# Nanobody variants against a Fusarium cyanovirin-N domain

An isoleucine in a loop, flanked by a proline and a phenylalanine, marks this site on a cyanovirin-N domain-containing protein from Fusarium. All structures and binding effects here are inferred by computation, not observed.

Target: MKTTIFASAAATIIGFTSGTMANHCSWDFYEGPIFRKWLVIGSGVDDIPARCGGFWDGMNNKNFHGACGALTSTNCGKDKNGDMVINFTSLSGCNSGHVESAWWEATKNKFGAIKCK

Starting nanobody: EVQLLESGGGEVQPGGSLRLSCAASGFTVSTSVLSWYRQAPGKQREWVSTIYVNGGLLYAESVKGRFTISRDNAKNTLYLQMSSLRAEDTAVYYCATFLTEPDPSGDTENRKYWGQGTLVTVKP

In silico complex, binder last:
Amino acid sequence: MKTTIFASAAATIIGFTSGTMANHCSWDFYEGPIFRKWLVIGSGVDDIPARCGGFWDGMNNKNFHGACGALTSTNCGKDKNGDMVINFTSLSGCNSGHVESAWWEATKNKFGAIKCK
Amino acid sequence: EVQLLESGGGEVQPGGSLRLSCAASGFTVSTSVLSWYRQAPGKQREWVSTIYVNGGLLYAESVKGRFTISRDNAKNTLYLQMSSLRAEDTAVYYCATFLTEPDPSGDTENRKYWGQGTLVTVKP
């Protein structure tokens, strides 16, 4: 009885409320299937201005072969809760692997990986 | 000034073919995202096909295998080759471009520009 509450609840709460909480990556189509609008949120990220620069550099990877195109409607910075927030619009050829790769280049997943949906 | 001028529409029998052209001025087709849309009477305008700067192609499911989008960079012109035409392909066809433009705040956005359309009629 108390063993179930002790082991499950405490570990889960601590694990999810510390450094990996609230990482998020999602996209929606925009202008029909032509573009994708992306939202990336990183919790607990240090040195956000440098990480933002690293993320944009990662999105300029020539090995993407122009799949993401020139990014538009871009924003990267710290929100009021201290989270790193990234917004941008790409071509629809830009996929989760591209964005997750740019996150890796910016952070080395020090603050957790992202999985884009 | 950005302008898009469609041509090549007309009447065609079922199973027939047409090639639509969209002559562009004020921008370069090779560096733009270019699309075809169509609007049938009484319906909302619907997306048909897109060609990306890197040459990637997308097609609506309803036209896949029958329509081919292409561009001629030397003529600054977008094309839509339509084949195996059906009555449901009757519509005004529009070309559109998305140009990356800075706004006053320093951000950039994709701004859409439309042509005036060309009518395609597939006879019963």

Numbering is sequential along each chain, not an antibody scheme. Replacements are in the binder, and the residues they touch belong to the target. Each round builds on the working design, the best so far.

## Round 1: N54W+T108N

Asn54 in CDR2 hydrogen-bonds to the target's His65 backbone and touches Gly66. Thr108 in CDR3 rests on Thr72 and pairs backbones with Ser73. Judged against the start, N54W+T108N confers greatly diminished predicted binding. No reliable pose emerges, so the cause is unclear.

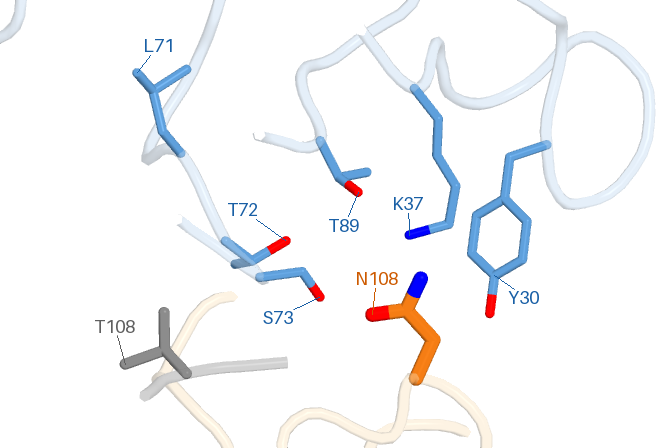
T108N overlaid on the earlier pose, with the old side chain gray, the new one orange and target residues, including Thr72 and Ser73, blue. In every panel, a dashed line is a polar contact in that particular model; only those that persist from model to model count as bonds in the text.

## Round 2: V33I+T108L

Val33 in CDR1 grazes target Ile34, Phe35 and Leu91, while Thr108 meets Thr72 and Ser73. With V33I+T108L, the binder is expected to bind far less tightly. Its placement is too uncertain to implicate either larger side chain.

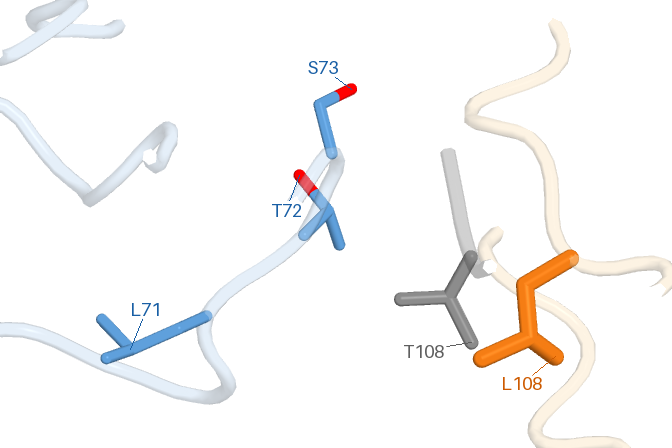
T108L overlaid on the earlier pose, beside target Leu71, Thr72 and Ser73.

## Round 3: D107T+T108L

Asp107 in CDR3 brushes target Thr74, and Thr108 lies along Thr72 and Ser73. Predicted binding improves greatly over the start, making D107T+T108L the working design.

Thr107 and the binder's Glu109 now lie against Ser73, while Leu108 keeps the backbone bond but loses the Thr72 packing. Removing the charge at 107 may let the loop settle closer. The shared T108L also makes V33I the likelier problem in round 2.

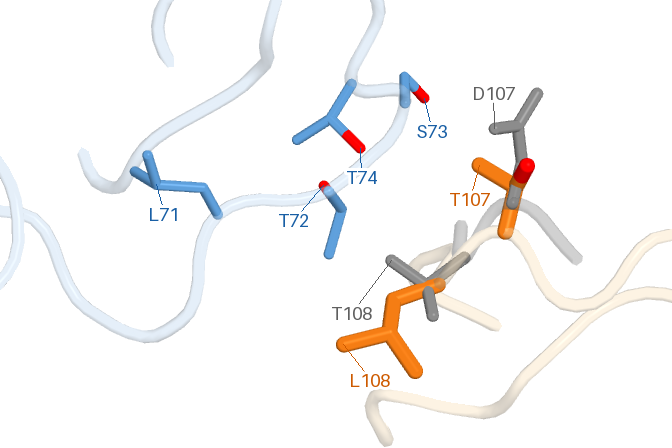
D107T+T108L beside target Thr72, Ser73 and Thr74.

## Round 4: S35E+L108N

Ser35 in CDR1 just reaches target Ile34, and Leu108 pairs backbones with Ser73. Against the working design, S35E+L108N confers much weaker predicted binding. No dependable pose results, though a charge beside hydrophobic Ile34 could be costly.

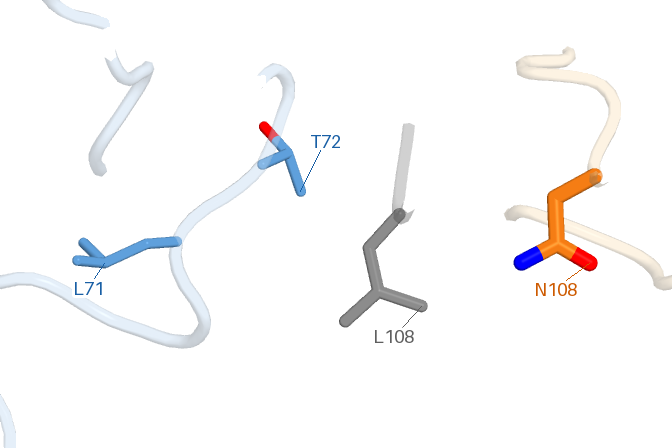
L108N overlaid on the earlier pose, near target Leu71 and Thr72.

## Round 5: T50I+N110P

Thr50 in CDR2 touches target Ile34. Asn110 in CDR3 contacts Phe35 and Thr72, hydrogen-bonding to the latter. With T50I+N110P, binding is expected to be far weaker. The pose is unresolved, but proline may distort CDR3, or isoleucine may crowd Ile34.

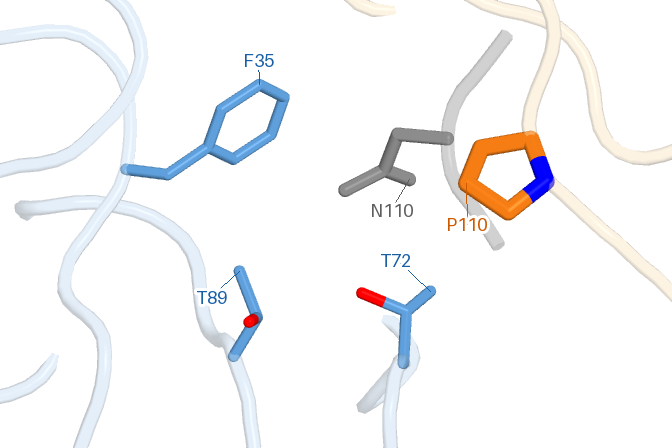
N110P overlaid on the earlier pose, near target Phe35, Thr72 and Thr89.

## Round 6: N54I+E109T

Asn54 rests on target Gly66, and Glu109 in CDR3 hydrogen-bonds to Ser73. After N54I+E109T, modelled binding deteriorates versus the working design. Ile54 only skims His65 and Gly66, as Thr109 does Thr72 and Ser73. Either loosened contact could contribute.

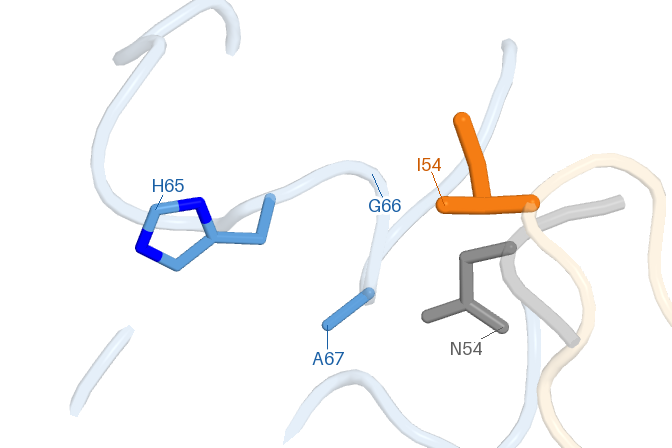
N54I beside target His65, Gly66 and Ala67.

## Round 7: S35W+N110H

Ser35 lightly touches target Ile34, while Asn110 sits against Phe35 and Thr72. Relative to the working design, S35W+N110H confers sharply diminished predicted binding. No trustworthy pose is found, perhaps because one of the rings needs too much room.

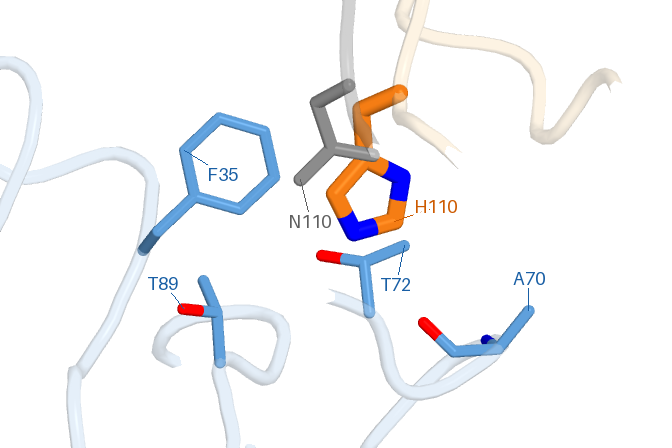
N110H near target Phe35, Thr72 and Thr89.

## Round 8: Y52T+N110M

Tyr52 in CDR2 hydrogen-bonds to the target's Ile34 backbone and lies against Ile34 and Leu91. Asn110 bonds to Thr72. With Y52T+N110M, the binder is expected to bind much less tightly. The new contacts are uncertain, although threonine may be too short to stand in for tyrosine.

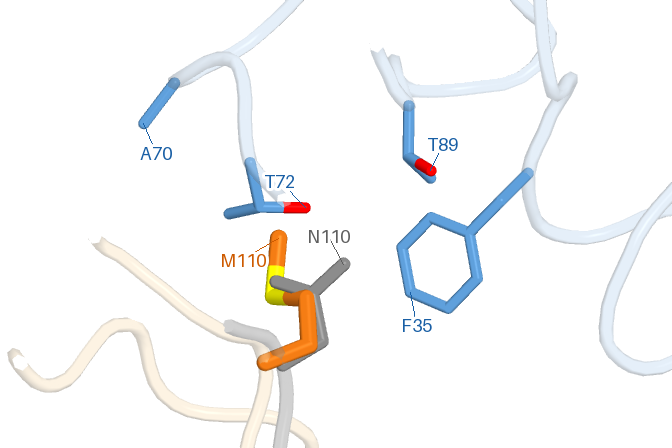
N110M near target Phe35, Thr72 and Thr89.

## Round 9: T50W+N54L

Thr50 contacts target Ile34, and Asn54 contacts Gly66. Under T50W+N54L, computed binding falls far below that of the working design.

Trp50 covers Pro33 and Ile34, and Leu54 stays on Gly66. However, the binder's framework Trp47 loses its Ile34 packing, and Tyr52 its backbone bond. The added bulk seems to displace useful neighbours.

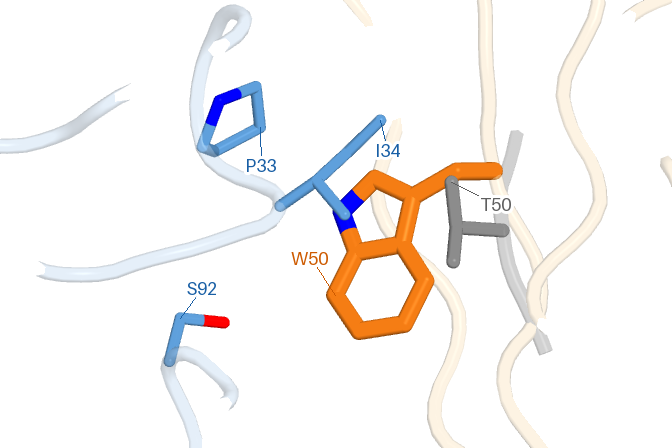
T50W beside target Pro33, Ile34 and Ser92.

## Round 10: Y52Q+E109I

Tyr52 engages target Ile34 and Leu91, while Glu109 hydrogen-bonds to Ser73. Judged against the working design, Y52Q+E109I confers improved predicted binding, and both replacements carry forward.

Gln52 keeps the Ile34 backbone bond and Leu91 contact, and adds a hydrogen bond to Ser92. Ile109 hardly reaches Thr72 and Ser73. The new bond may help, but neither replacement is tested alone.

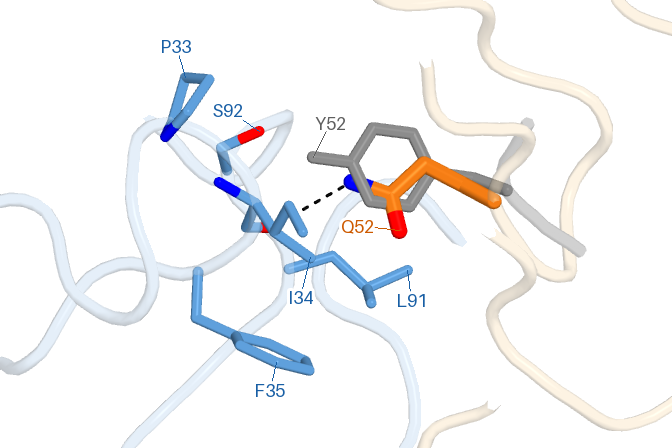
Y52Q among target Ile34, Leu91 and Ser92.

## Round 11: Q52Y+T100P

Gln52 bonds to target Ile34 and Ser92, and Thr100 in CDR3 grazes Thr72. With Q52Y+T100P, the binder is expected to bind less tightly.

Tyr52 retains both bonds and adds Ile34 packing, Pro100 still grazes Thr72, and the binder's Asn54 regains its His65 bond. These contacts do not explain the decline.

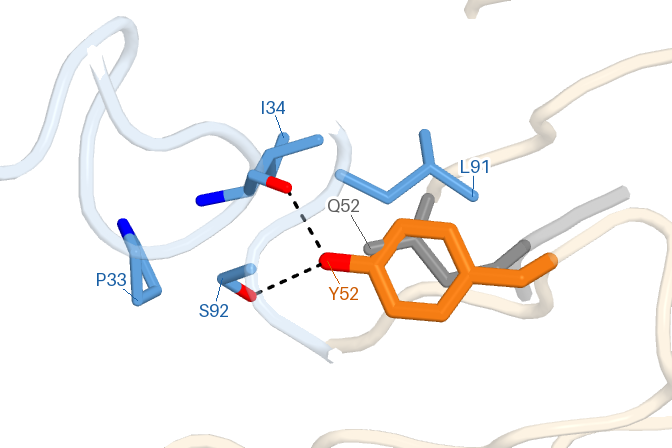
Q52Y among target Ile34, Leu91 and Ser92.

## Round 12: N54Q+N110D

Asn54 here hydrogen-bonds to the target's Gly66 backbone, and Asn110 meets Phe35 and Thr72. After N54Q+N110D, predicted binding deteriorates steeply versus the working design.

The longer Gln54 loses that bond, while Asp110 keeps asparagine's contacts. Poorer fit at 54 or a charge beside Phe35 could be responsible.

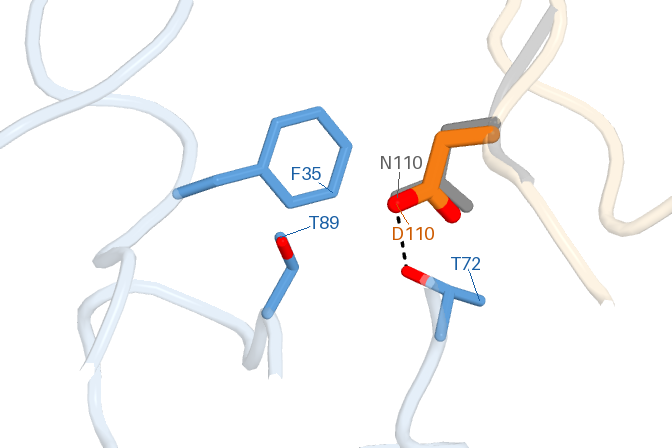
N110D beside target Phe35, Thr72 and Thr89.

## Round 13: V53P+T100P

Val53 in CDR2 has no consistent target contact, and Thr100 brushes Thr72. Against the working design, V53P+T100P confers stronger predicted binding, and both prolines are kept.

Pro53 rests on Leu91, Pro100 rests on Thr72, and the binder's Asn54 bonds to the His65 backbone again. Proline may steady these loops, although round 11 shows that T100P does not guarantee a gain.

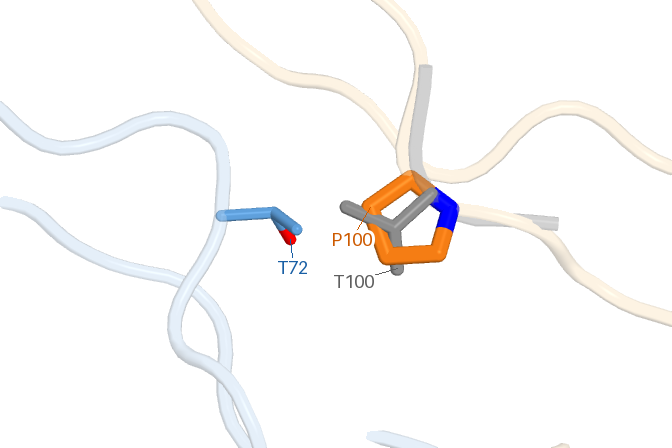
T100P beside target Thr72.

## Round 14: N110I+K112P

Asn110 bonds to target Thr72, and Lys112 in CDR3 forms a salt bridge with Glu31. With N110I+K112P, much looser binding is expected.

Ile110 touches Phe35, Thr72 and Thr89 without hydrogen bonding. Pro112 makes no lasting contact, and the binder's Gln52 loses its Ile34 bond. The missing salt bridge is a plausible cause.

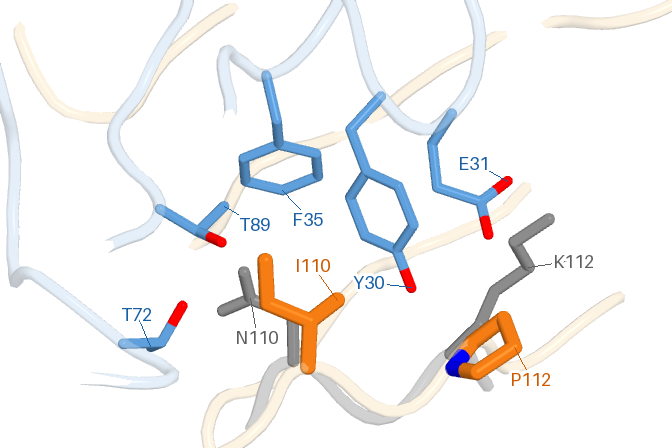
N110I+K112P near target Glu31, Phe35, Thr72 and Thr89.

## Round 15: L58Y+F98M

Leu58 in CDR2 skims target Pro33, Ile34 and Ser92. Phe98 in CDR3 spans Glu31, Ile34 and Phe35. Under L58Y+F98M, modelled binding drops far below that of the working design.

Tyr58 settles on Pro33, but Met98 loses Ile34. Among other shifts, the binder's Gln52 leaves Leu91 and Asn54 loses its His65 bond. Flexible methionine may support this patch less well than a flat ring.

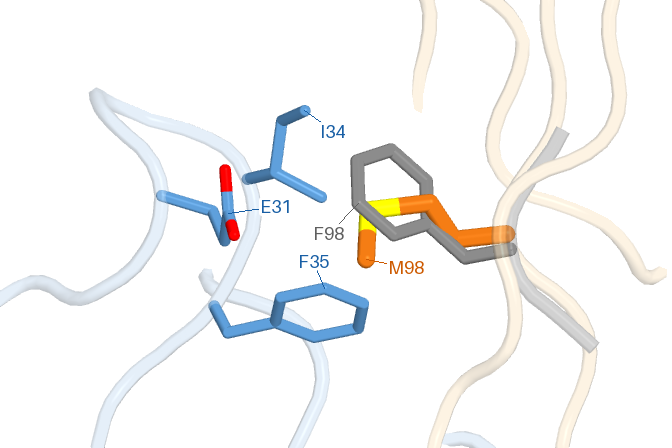
F98M beside target Glu31, Ile34 and Phe35.

## Round 16: N54L+F98W

Asn54 bonds to the target's His65 backbone, and Phe98 covers Glu31, Ile34 and Phe35. Compared with the working design, N54L+F98W confers diminished predicted binding.

Leu54 touches His65, Gly66 and Ala67, but its side chain cannot hydrogen-bond. Trp98 keeps Ile34 and Phe35 but loses Glu31. The extra packing apparently fails to offset these losses.

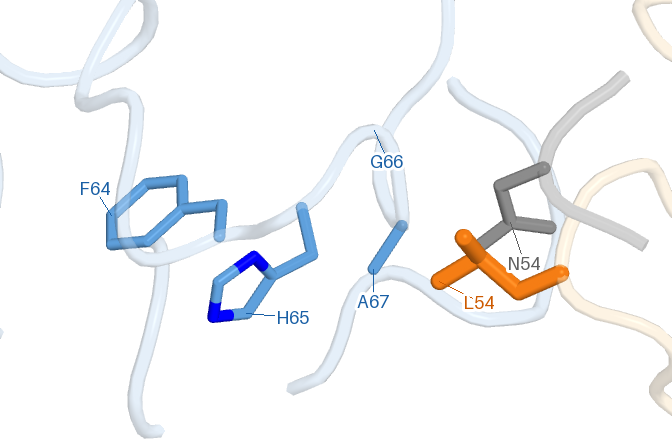
N54L beside target His65, Gly66 and Ala67.

## Round 17: V33W+F98L

Val33 and Phe98 both contact target Phe35, with Phe98 also reaching Glu31 and Ile34. With V33W+F98L, the binder is expected to bind far less tightly. No convincing pose emerges, possibly because of crowding at 33 or the missing ring at 98.

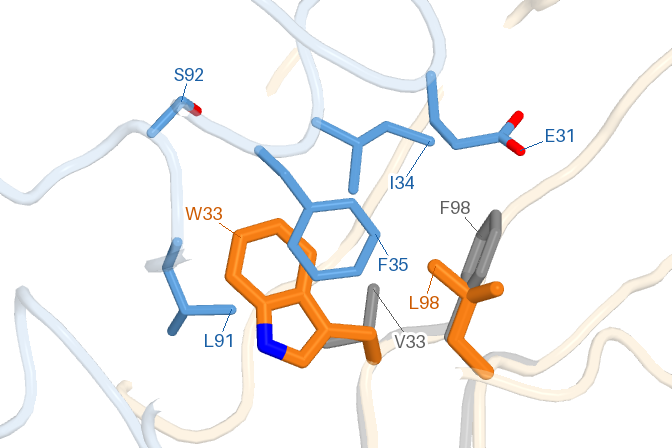
V33W+F98L overlaid on the earlier pose, near target Glu31, Ile34, Phe35 and Leu91.

## Round 18: Q52Y+N110L

Gln52 bonds to the target's Ile34 backbone and touches Leu91, while Asn110 meets Phe35 and Thr72. After Q52Y+N110L, predicted binding improves over the working design, and both replacements are kept.

Tyr52 preserves glutamine's contacts and adds Ile34 packing. Leu110 stays against Phe35 and Thr72 without the hydrogen bond. Better hydrophobic coverage at either position may explain the gain.

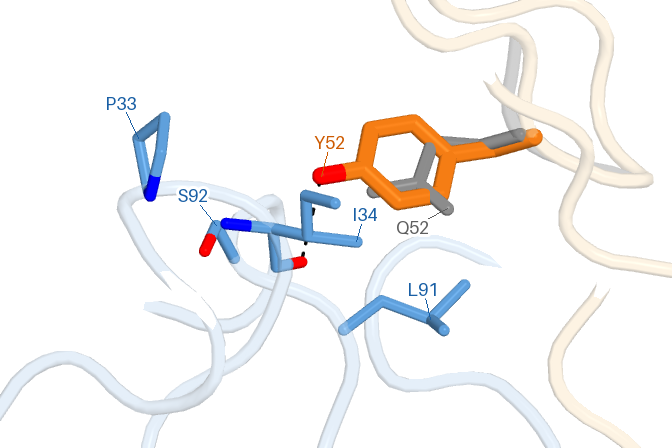
Q52Y among target Pro33, Ile34 and Leu91.

## The combined replacements

The best design overall comes from round 18. It carries V53P+T100P+D107T+T108L+E109I+N110L, has a confidently modelled interface and is predicted to bind far better than the start.

Final nanobody: EVQLLESGGGEVQPGGSLRLSCAASGFTVSTSVLSWYRQAPGKQREWVSTIYPNGGLLYAESVKGRFTISRDNAKNTLYLQMSSLRAEDTAVYYCATFLPEPDPSGTLILRKYWGQGTLVTVKP

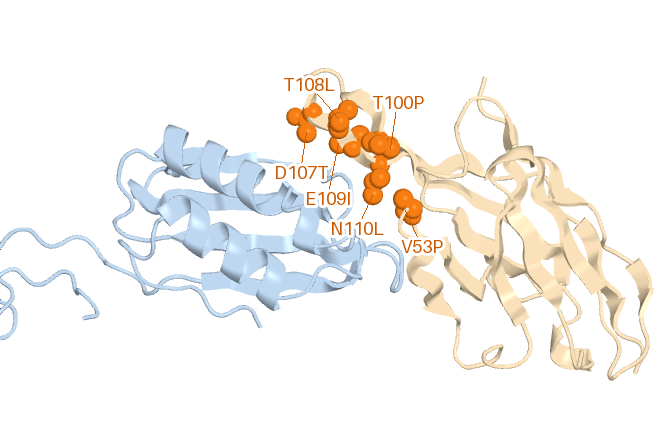
The final complex, with the target pale blue, the binder pale orange and side chains that differ from the start as orange spheres.

## What this target wants

The predictions favor aromatic packing around target Ile34 from binder Trp47, Tyr52 and Phe98, with compact Val33 against Phe35. Position 52 should reach the Ile34 backbone with a hydrogen bond, as tyrosine and glutamine both can. Leucine suits position 110, where a hydrogen bond to Thr72 appears dispensable.

Around this core, they favor three polar links from the binder: Asn54 to the His65 backbone, Lys112 to Glu31, and the Leu108 backbone to Ser73. Thr107 and prolines at 53 and 100 also belong to favored pairs.

Variants with extra bulk at binder positions 33, 35 or 50, any tested replacement of Asn54 or Phe98, asparagine at 108, or proline at 110 or 112 are all predicted to bind worse. Because replacements come in pairs, these are patterns to avoid rather than isolated effects.